# Reading a Nanobody Interface: Substitutions against a CopG Family Regulator

The target was a CopG family transcriptional regulator from Xanthocytophaga, possibly one domain of the full protein. Members of this family are typically small DNA-binding proteins. The binder was a nanobody, a single antibody domain that makes contact mainly through three loops, CDR1 to CDR3. Residues are numbered sequentially along each chain shown.

Target: MERPANNPKKTKMITIELDLEDYWPVQDIQRDIESTRGFKRSIAVICVQLIKEAIVARQKEAPGDRQIDK

Starting design: QVQLVESGGGLVQAGDSLRLACAASGITSSIYSMGWFRQAPGKEREYIARIVVGDSDTYYADSVKGRYTISRDNAKNTAYLQMNSLKPEDTANYYCAANSRLSRYNPYGYRLYWGQGTQVTVSS

The predicted pose of the binder on its target:
């Protein structure tokens, strides 16, 4: 091998399919960002950000936090 | 904070037309787009059409292309689905949905709100 291996990437590539039910809200976010911020963010980046927010939200749920009223 | 009420469903004959309405209430200024889904018994919910409030851009599923038209009356905060050339296969419960902005500061802060549905039955 003529060159050493590169450092491993900090990311893992995956392919996903979005149902049109999910694509609709994601495309609206893209349109809104473009109109209000002046740049177009890719659908993939938007999906990654939504996934990050969902992960954080689930990690903040308290153990035993049930549907309110026992 | 957005409530949606569908109306206009009913029993019609194949080949007829029908117009559904979806009236929005609550914090309607937060609505970015409105649209329609349908669900036949024993089947998964199917996307039909969407209209963006600001510029009135529309999007349609292939299954209804050329037969359905989505529109909106901004003064009434109401979206309409005009359904033409109806077929028995269009029989389903039709749900309105609205994609609303929850925050001006977080561009990812959107939420879908759903109506309770209106039944459309198309007989031969």
């Amino acid at each position: 091998m003529e060159r050493p291996a590169n450092n491993p990437k900090k990311t893992k590539m995956i392919t996903i399919e979005l149902d049109l039910e999910d694509y609709w809200p994601v495309q609206d976010i893209q349109r809104d960002i473009e109109s209000t911020r002046g740049f177009k963010r890719s659908i993939a980046v938007i999906c990654v950000q939504l996934i990050k927010e969902a992960i954080v939200a689930r990690q903040k749920e308290a153990p035993g936090d049930r549907q309110i009223d026992k | 904070q957005v409530q949606l009420v569908e109306s206009g469903g009913g029993l019609v004959q194949a080949g007829d037309s029908l117009r559904l309405a979806c009236a929005a209430s609550g914090i309607t200024s937060s609505i970015y787009s409105m649209g329609w889904f349908r669900q036949a018994p024993g089947k998964e919910r199917e996307y039909i059409a969407r209209i963006v409030v600001g510029d009135s851009d529309t999007y349609y599923a292939d299954s209804v292309k050329g037969r359905y038209t989505i529109s909106r009356d901004n003064a009434k905060n109401t979206a309409y689905l005009q359904m033409n050339s109806l077929k028995p296969e269009d029989t389903a419960n039709y749900y309105c949905a609205a994609n609303s902005r929850l925050s001006r500061y977080n561009p990812y802060g959107y939420r879908l709100y759903w109506g309770q549905g209106t039944q459309v039955t198309v007989s031969s």

The site lay mostly on target helices. Trp24, Pro25, Ile29, Ile33, Ile46 and Leu50 offered greasy surface; Glu21, Asp28, Asp32 and Glu53 brought negative charge; Arg31, Arg37 and Arg41 brought positive charge.

The structures were computed, and so was every verdict on binding, which rests on how a prediction model judged the interface; nothing here was measured. Each variant was compared with "the template", the best design so far.

## 1. Y32L/N99L/N106S

Relative to the template, Y32L/N99L/N106S did not appreciably alter the predicted association with the target. The template stayed as it was. In CDR1, Tyr32 had packed against the target's Asp28 and Asp32; Leu32 kept only Asp32. In CDR3, Asn99 gave up its hydrogen bond to Asp28 but, as leucine, still packed there and on Trp24 and Pro25. Ser106 gained a hydrogen bond to Glu53. Gains and losses may have offset each other.

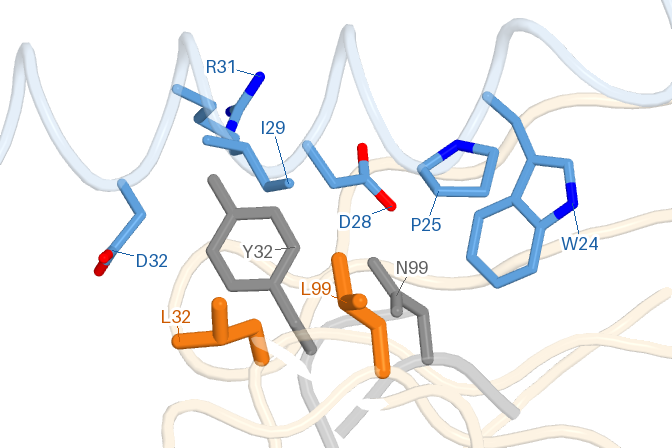
Close-up of Y32L and N99L, with old side chains gray, new ones orange and target residues, including Trp24, Asp28 and Asp32, blue. In every panel, a dashed line is a polar contact in that particular model; only those that persist from model to model count as bonds in the text.

## 2. Y32F/G35V/D55T

Y32F/G35V/D55T left the binder's predicted hold on the target about as it was, versus the template, which was retained. Phe32 kept the aromatic ring and its packing on the target's Asp28 and Asp32. Val35, in CDR1, packed on Trp24, which glycine had hardly met. In CDR2, Thr55 lost the salt bridge that Asp55 had made with the target's Arg31, as an uncharged residue must. The added greasy contact perhaps compensated.

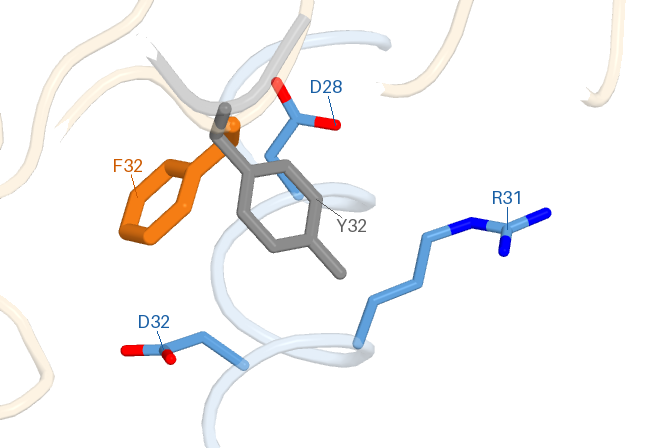
Close-up of Y32F, with target residues Asp28, Arg31 and Asp32.

## 3. G35K/P107L/Y108D

G35K/P107L/Y108D yielded a binder that, compared to the template, was predicted to grip the target far less firmly. The template was kept. In CDR3, Tyr108 had packed among the target's Ile29, Ile46, Gln49 and Leu50 and hydrogen-bonded to Arg41, while Pro107 had packed on Ile33 and Arg37. The variant's placement was too uncertain to read new contacts. A small, charged aspartate probably suited that greasy pocket poorly, though the three substitutions were not separated.

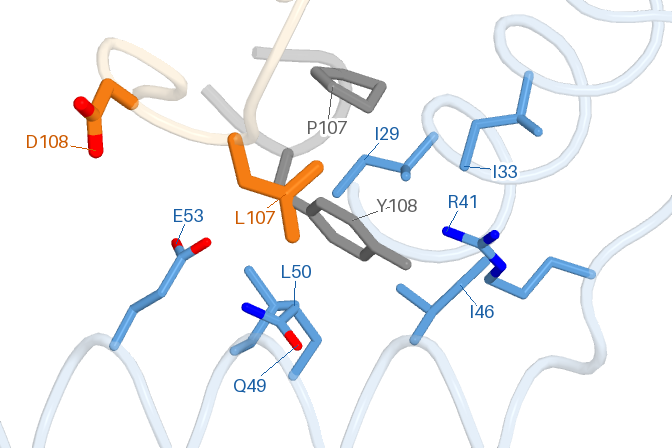
Close-up of P107L and Y108D, the variant laid onto the earlier design's pose, with target residues including Ile29, Arg41, Ile46 and Leu50.

## 4. Y32M/V52I/L112V

Y32M/V52I/L112V, applied to this binder, yielded a predicted binder of the target roughly equivalent to the template, which carried on unchanged. Met32 still packed on the target's Asp28 and Asp32, and Ile52, in CDR2, on Arg31 as valine had. In CDR3, the smaller Val112 kept Pro25 but lost Trp24. Elsewhere, Tyr110 lost its hydrogen bond to Asp32 but gained packing on Pro25 and Leu50. These were mostly like-for-like greasy exchanges, which may be why little changed.

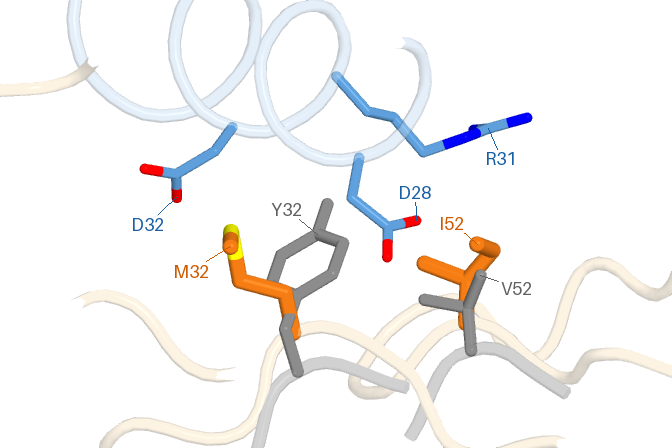
Close-up of Y32M and V52I, with target residues Asp28, Arg31 and Asp32.

## 5. Y32P

Y32P likely made the binder, relative to the template, a looser binder by prediction, so the template stood. This substitution was made alone. Tyr32 had packed on the target's Asp28 and Asp32; no reliable placement emerged for Pro32. Leucine, phenylalanine and methionine had all been tolerated here in combinations, so proline's rigid backbone is a plausible culprit, more than the loss of the ring.

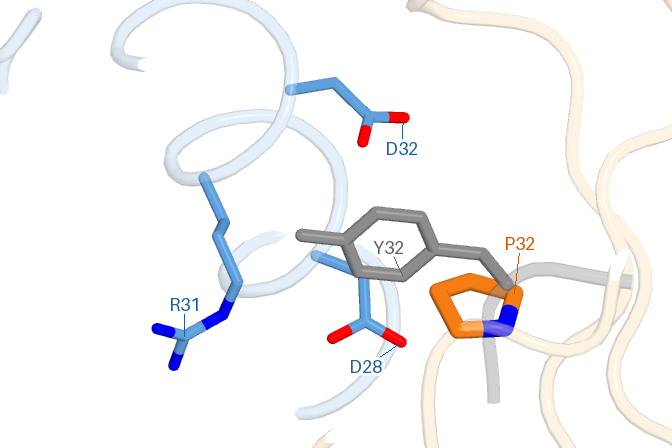
Close-up of Y32P, with target residues Asp28, Arg31 and Asp32.

## 6. Y32E/N99H/Y108F

Regarding the target, the Y32E/N99H/Y108F variant was predicted to be a far worse binder than the template, which was retained. Glu32 put negative charge where Tyr32 had faced the target's Asp28 and Asp32, so repulsion is a likely contributor. His99 replaced the asparagine that had hydrogen-bonded to Asp28. Phe108 kept the ring but lost the hydroxyl of a tyrosine that had hydrogen-bonded to Arg41. The new pose was unreliable, and the blame cannot be divided.

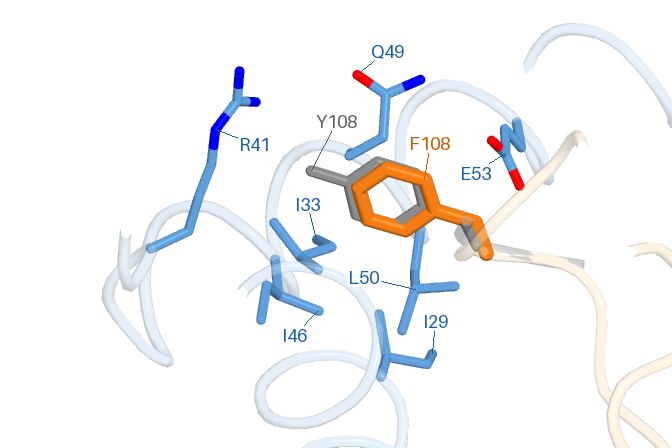
Close-up of Y108F, with target residues including Ile29, Arg41, Ile46 and Leu50.

## 7. S33E/G35D/N99R

Relative to the template, S33E/G35D/N99R markedly weakened the predicted association with the target. The template remained. Ser33, in CDR1, had hydrogen-bonded to the target's Trp24 and Asp28, and Asn99 had also bonded to Asp28. The variant had no dependable pose. Two new acids near an acidic stretch of target probably hurt, but Arg99 arrived with them, so its own effect is unknown.

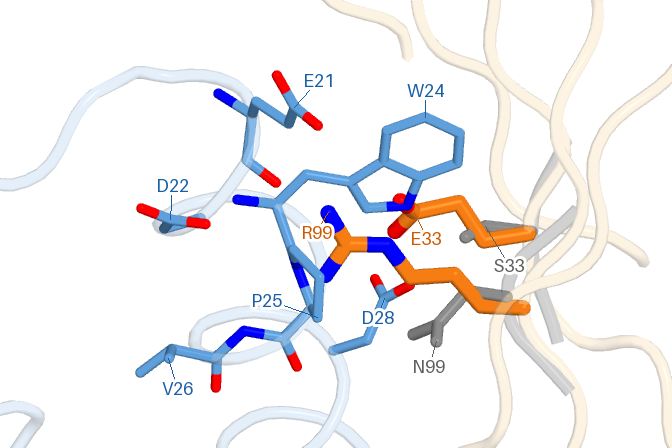
Close-up of S33E and N99R, the variant laid onto the earlier design's pose, with target residues including Glu21, Trp24 and Asp28.

## 8. Y105P

Y105P left the predicted hold of the binder on the target much as it was, versus the template, which did not change. Tyr105, in CDR3, had only brushed the target's Arg37, and Pro105 made no lasting contact. With so little to lose, a level result was unsurprising.

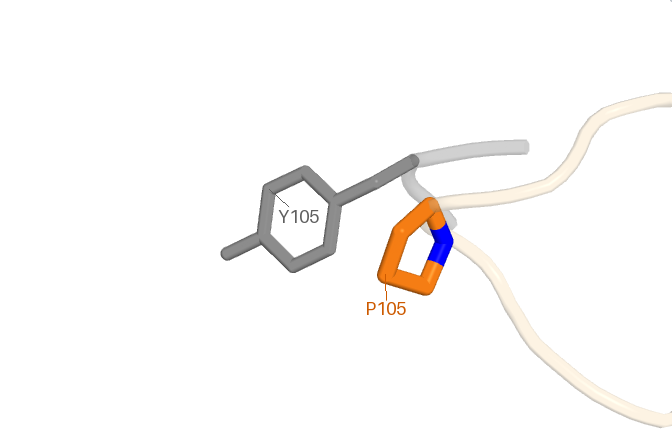
Close-up of Y105P, where no target residue is close enough to be drawn.

## 9. S33V

S33V yielded a binder that, compared to the template, was predicted to grip the target less firmly. The template stayed in place. Ser33 had packed on the target's Trp24 and hydrogen-bonded to Trp24 and Asp28. Valine is similar in size but has no polar group in its side chain, so lost hydrogen bonding is the likely reason. The new pose was too uncertain to confirm it.

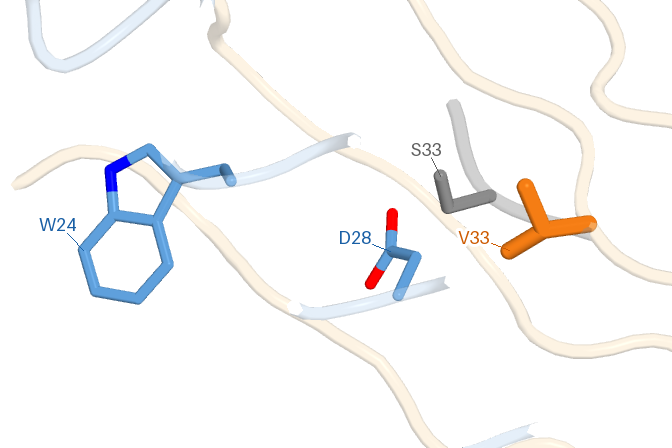
Close-up of S33V, with target residues Trp24 and Asp28.

## 10. A97R/R104S/P107N

A97R/R104S/P107N, applied to this binder, yielded a tighter predicted binder of the target and became the new template. All three residues sat in CDR3. Ala97 had packed on the target's Trp24; Arg97 instead hydrogen-bonded to the backbone of Glu21 and packed on Pro25. Asn107 kept packing on Ile33 and added hydrogen bonds to Asp32, Thr36 and Arg37. Position 104 had no steady contact before or after. The new polar contacts may explain the gain, but no single substitution can claim it.

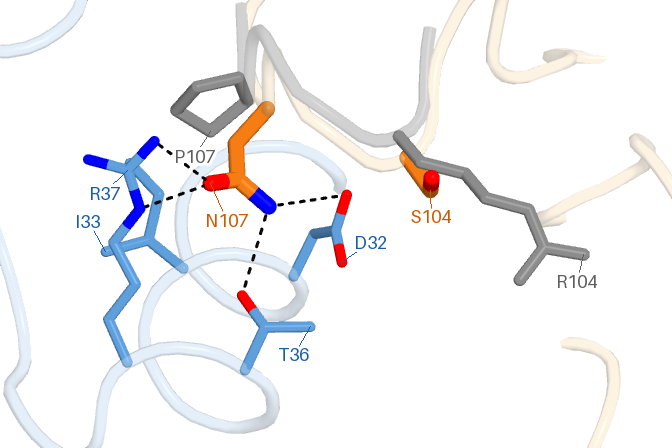
Close-up of R104S and P107N, with target residues Asp32, Ile33, Thr36 and Arg37.

## 11. V52I/G54A/S56G

V52I/G54A/S56G likely made the binder, relative to the new template, a looser one by prediction, and was not carried forward. In CDR2, Ile52 packed on the target's Asp28 as well as Arg31, Ala54 came only marginally near the target, and position 56 stayed clear of it. The whole pose shifted, however, and framework Arg45 lost its salt bridge with Glu21. That lost charge pairing may have mattered, whichever substitution caused the shift.

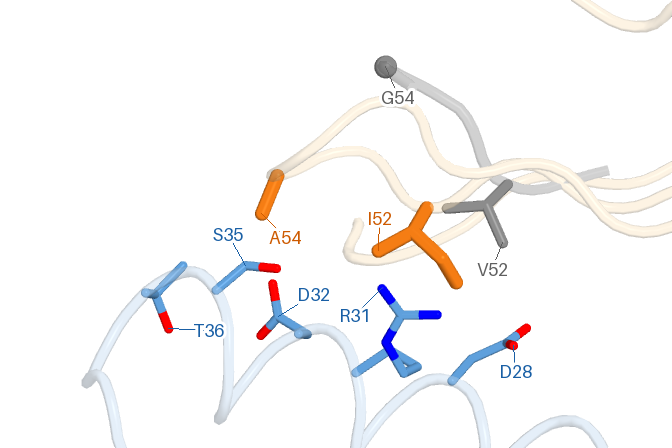
Close-up of V52I and G54A, with target residues including Asp28, Arg31, Asp32 and Thr36.

## 12. N99L

Regarding the target, the N99L variant was predicted to be a worse binder than the template, which was kept. Leu99 packed on the target's Pro25, Asp28 and Ile29 but lost asparagine's hydrogen bond to Asp28. A greasy side chain probably paid poorly for that polar link. The same substitution had come out level in the first variant, but there it had company and a different template.

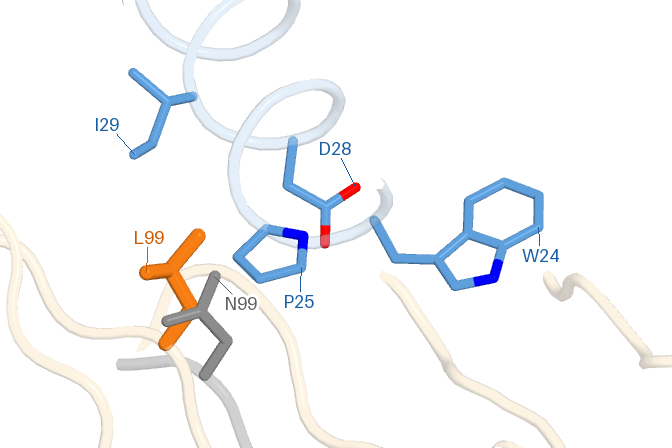
Close-up of N99L, with target residues Trp24, Pro25, Asp28 and Ile29.

## 13. Y32I/R50Y/L112I

Relative to the template, Y32I/R50Y/L112I greatly weakened the predicted association with the target, and the template stood. Arg50, in CDR2, had formed a salt bridge with the target's Asp28, hydrogen-bonded to Gln27 and packed on Trp24. Tyrosine cannot supply that positive charge, a likely part of the loss. With no trustworthy pose and three substitutions together, the shares of Ile32 and Ile112 remain open.

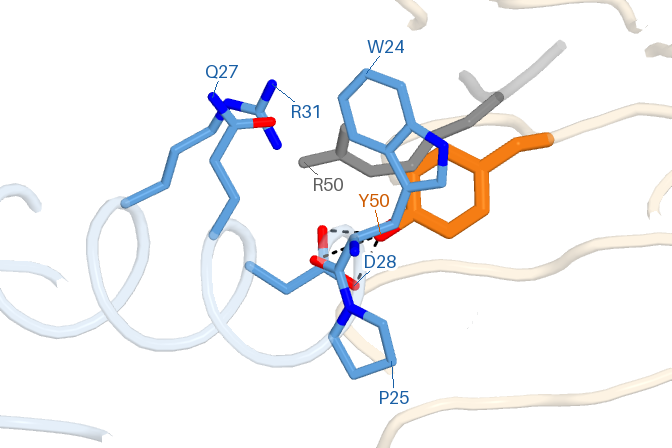
Close-up of R50Y, with target residues including Trp24, Gln27 and Asp28.

## 14. Y105R

Y105R left the predicted hold of the binder on the target tighter, versus the template, and was carried forward as the new one. It was a lone substitution, so the gain was its own. Yet Arg105, like Tyr105, only grazed the target's Arg37, and the contacts do not explain the improvement.

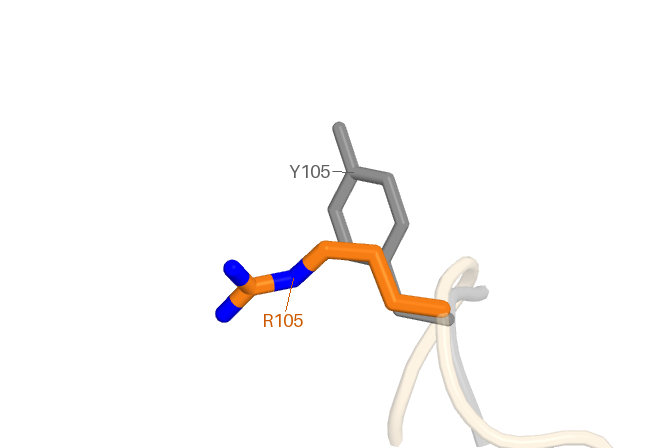
Close-up of Y105R, where no target residue is close enough to be drawn.

## 15. V52I/S56G/G109D

V52I/S56G/G109D yielded a binder that, compared to the template, was predicted to grip the target more firmly, and it became the new template. Ile52 packed on the target's Arg31 as valine had, while positions 56 and 109 touched nothing steadily. The changes appeared elsewhere: Arg97 gained a salt bridge with Glu21, and Arg101 and Asn107 packed on Asp32. The added charge pairing may have helped, but the credit cannot be assigned to one substitution.

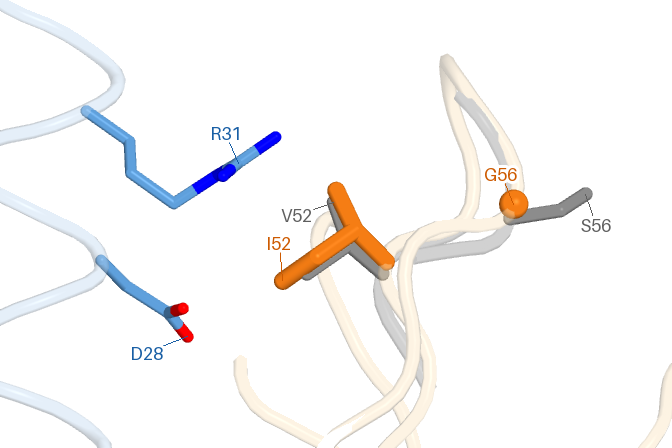
Close-up of V52I and S56G, with target residues Asp28 and Arg31.

## 16. G35D/D55S/N99S

G35D/D55S/N99S, applied to this binder, yielded a far looser predicted binder of the target, and the template was retained. Ser55 lost the salt bridge to the target's Arg31, and the shorter Ser99 lost the hydrogen bond to Asp28. Asp35 made no steady contact, while neighboring Ser33 lost its hold on Trp24. Lost polar links probably contributed, in proportions that cannot be separated.

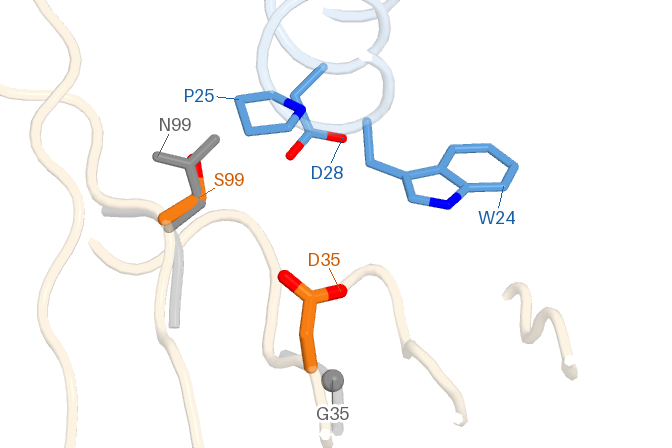
Close-up of G35D and N99S, with target residues Trp24, Pro25 and Asp28.

## 17. Y32G/M34V/Y110R

Y32G/M34V/Y110R likely made the binder, relative to the template, a much looser binder by prediction, so the template was kept. Tyr32 had packed on the target's Asp28 and Asp32, and Tyr110, in CDR3, had packed on Ile29 and Asp32 and hydrogen-bonded to Asp32. Gly32 has no side chain to pack, and Arg110 lacks an aromatic ring. Either could have hurt, but the pose was unreliable and the substitutions came together.

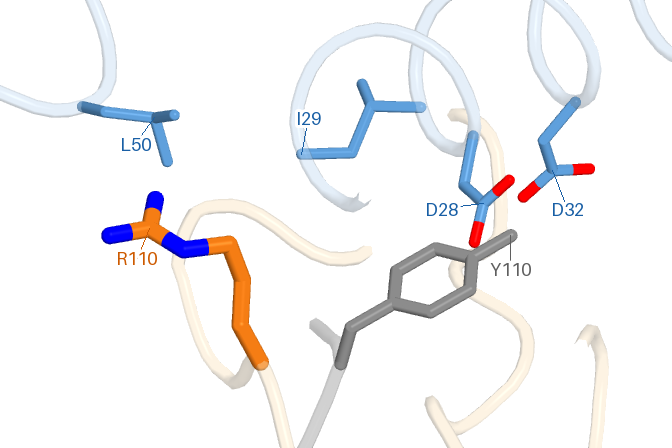
Close-up of Y110R, the variant laid onto the earlier design's pose, with target residues Asp28, Ile29, Asp32 and Leu50.

## The overall best design

The best design was the template set by V52I/S56G/G109D, which also carried A97R/R104S/P107N and Y105R. It was predicted to bind far better than the starting design, though confidence in its modelled interface was only moderate.

Final design: QVQLVESGGGLVQAGDSLRLACAASGITSSIYSMGWFRQAPGKEREYIARIIVGDGDTYYADSVKGRYTISRDNAKNTAYLQMNSLKPEDTANYYCRANSRLSSRNNYDYRLYWGQGTQVTVSS

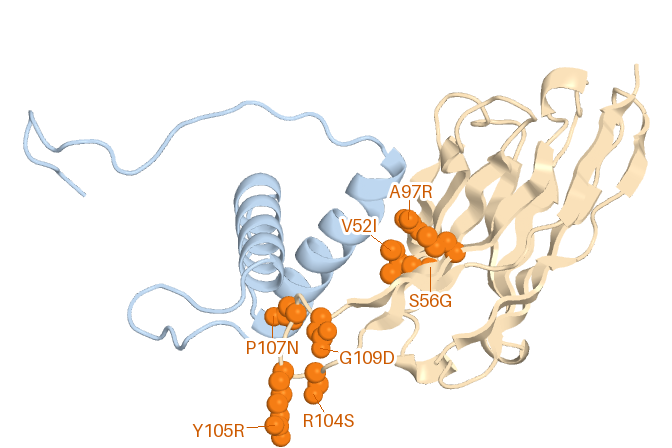
The whole final complex, with the target pale blue, the binder pale orange and side chains that differ from the start shown as orange spheres.

## What this target wants from a binder

The predictions favored a binder that answers the target's acidic helix with polar and positive side chains while keeping its greasy contacts. The clearest lessons came from lone substitutions. Position 33 favored serine over valine, beside Trp24 and Asp28. Position 99 favored asparagine over leucine, for its link to Asp28. Position 32 tolerated several greasy side chains in combinations but not proline. Position 105 favored arginine, for reasons the contacts do not show.

Other lessons are more tentative. Arg97 and Asn107 arrived together in an improved variant, reaching Glu21 and the Asp32 to Arg37 stretch. Arg50, facing Asp28, and the tyrosines at 108 and 110, packed against Ile29 and its neighbors, look worth keeping, since variants that replaced them fared far worse, always alongside other changes. Asp55 paired with Arg31, yet one variant without that pair held level.

The predictions advise against adding acids at positions 32, 33 or 35, near the target's own acids, though these were tested only in combinations. V52I appeared in level, worse and better variants, so it is best judged by its company.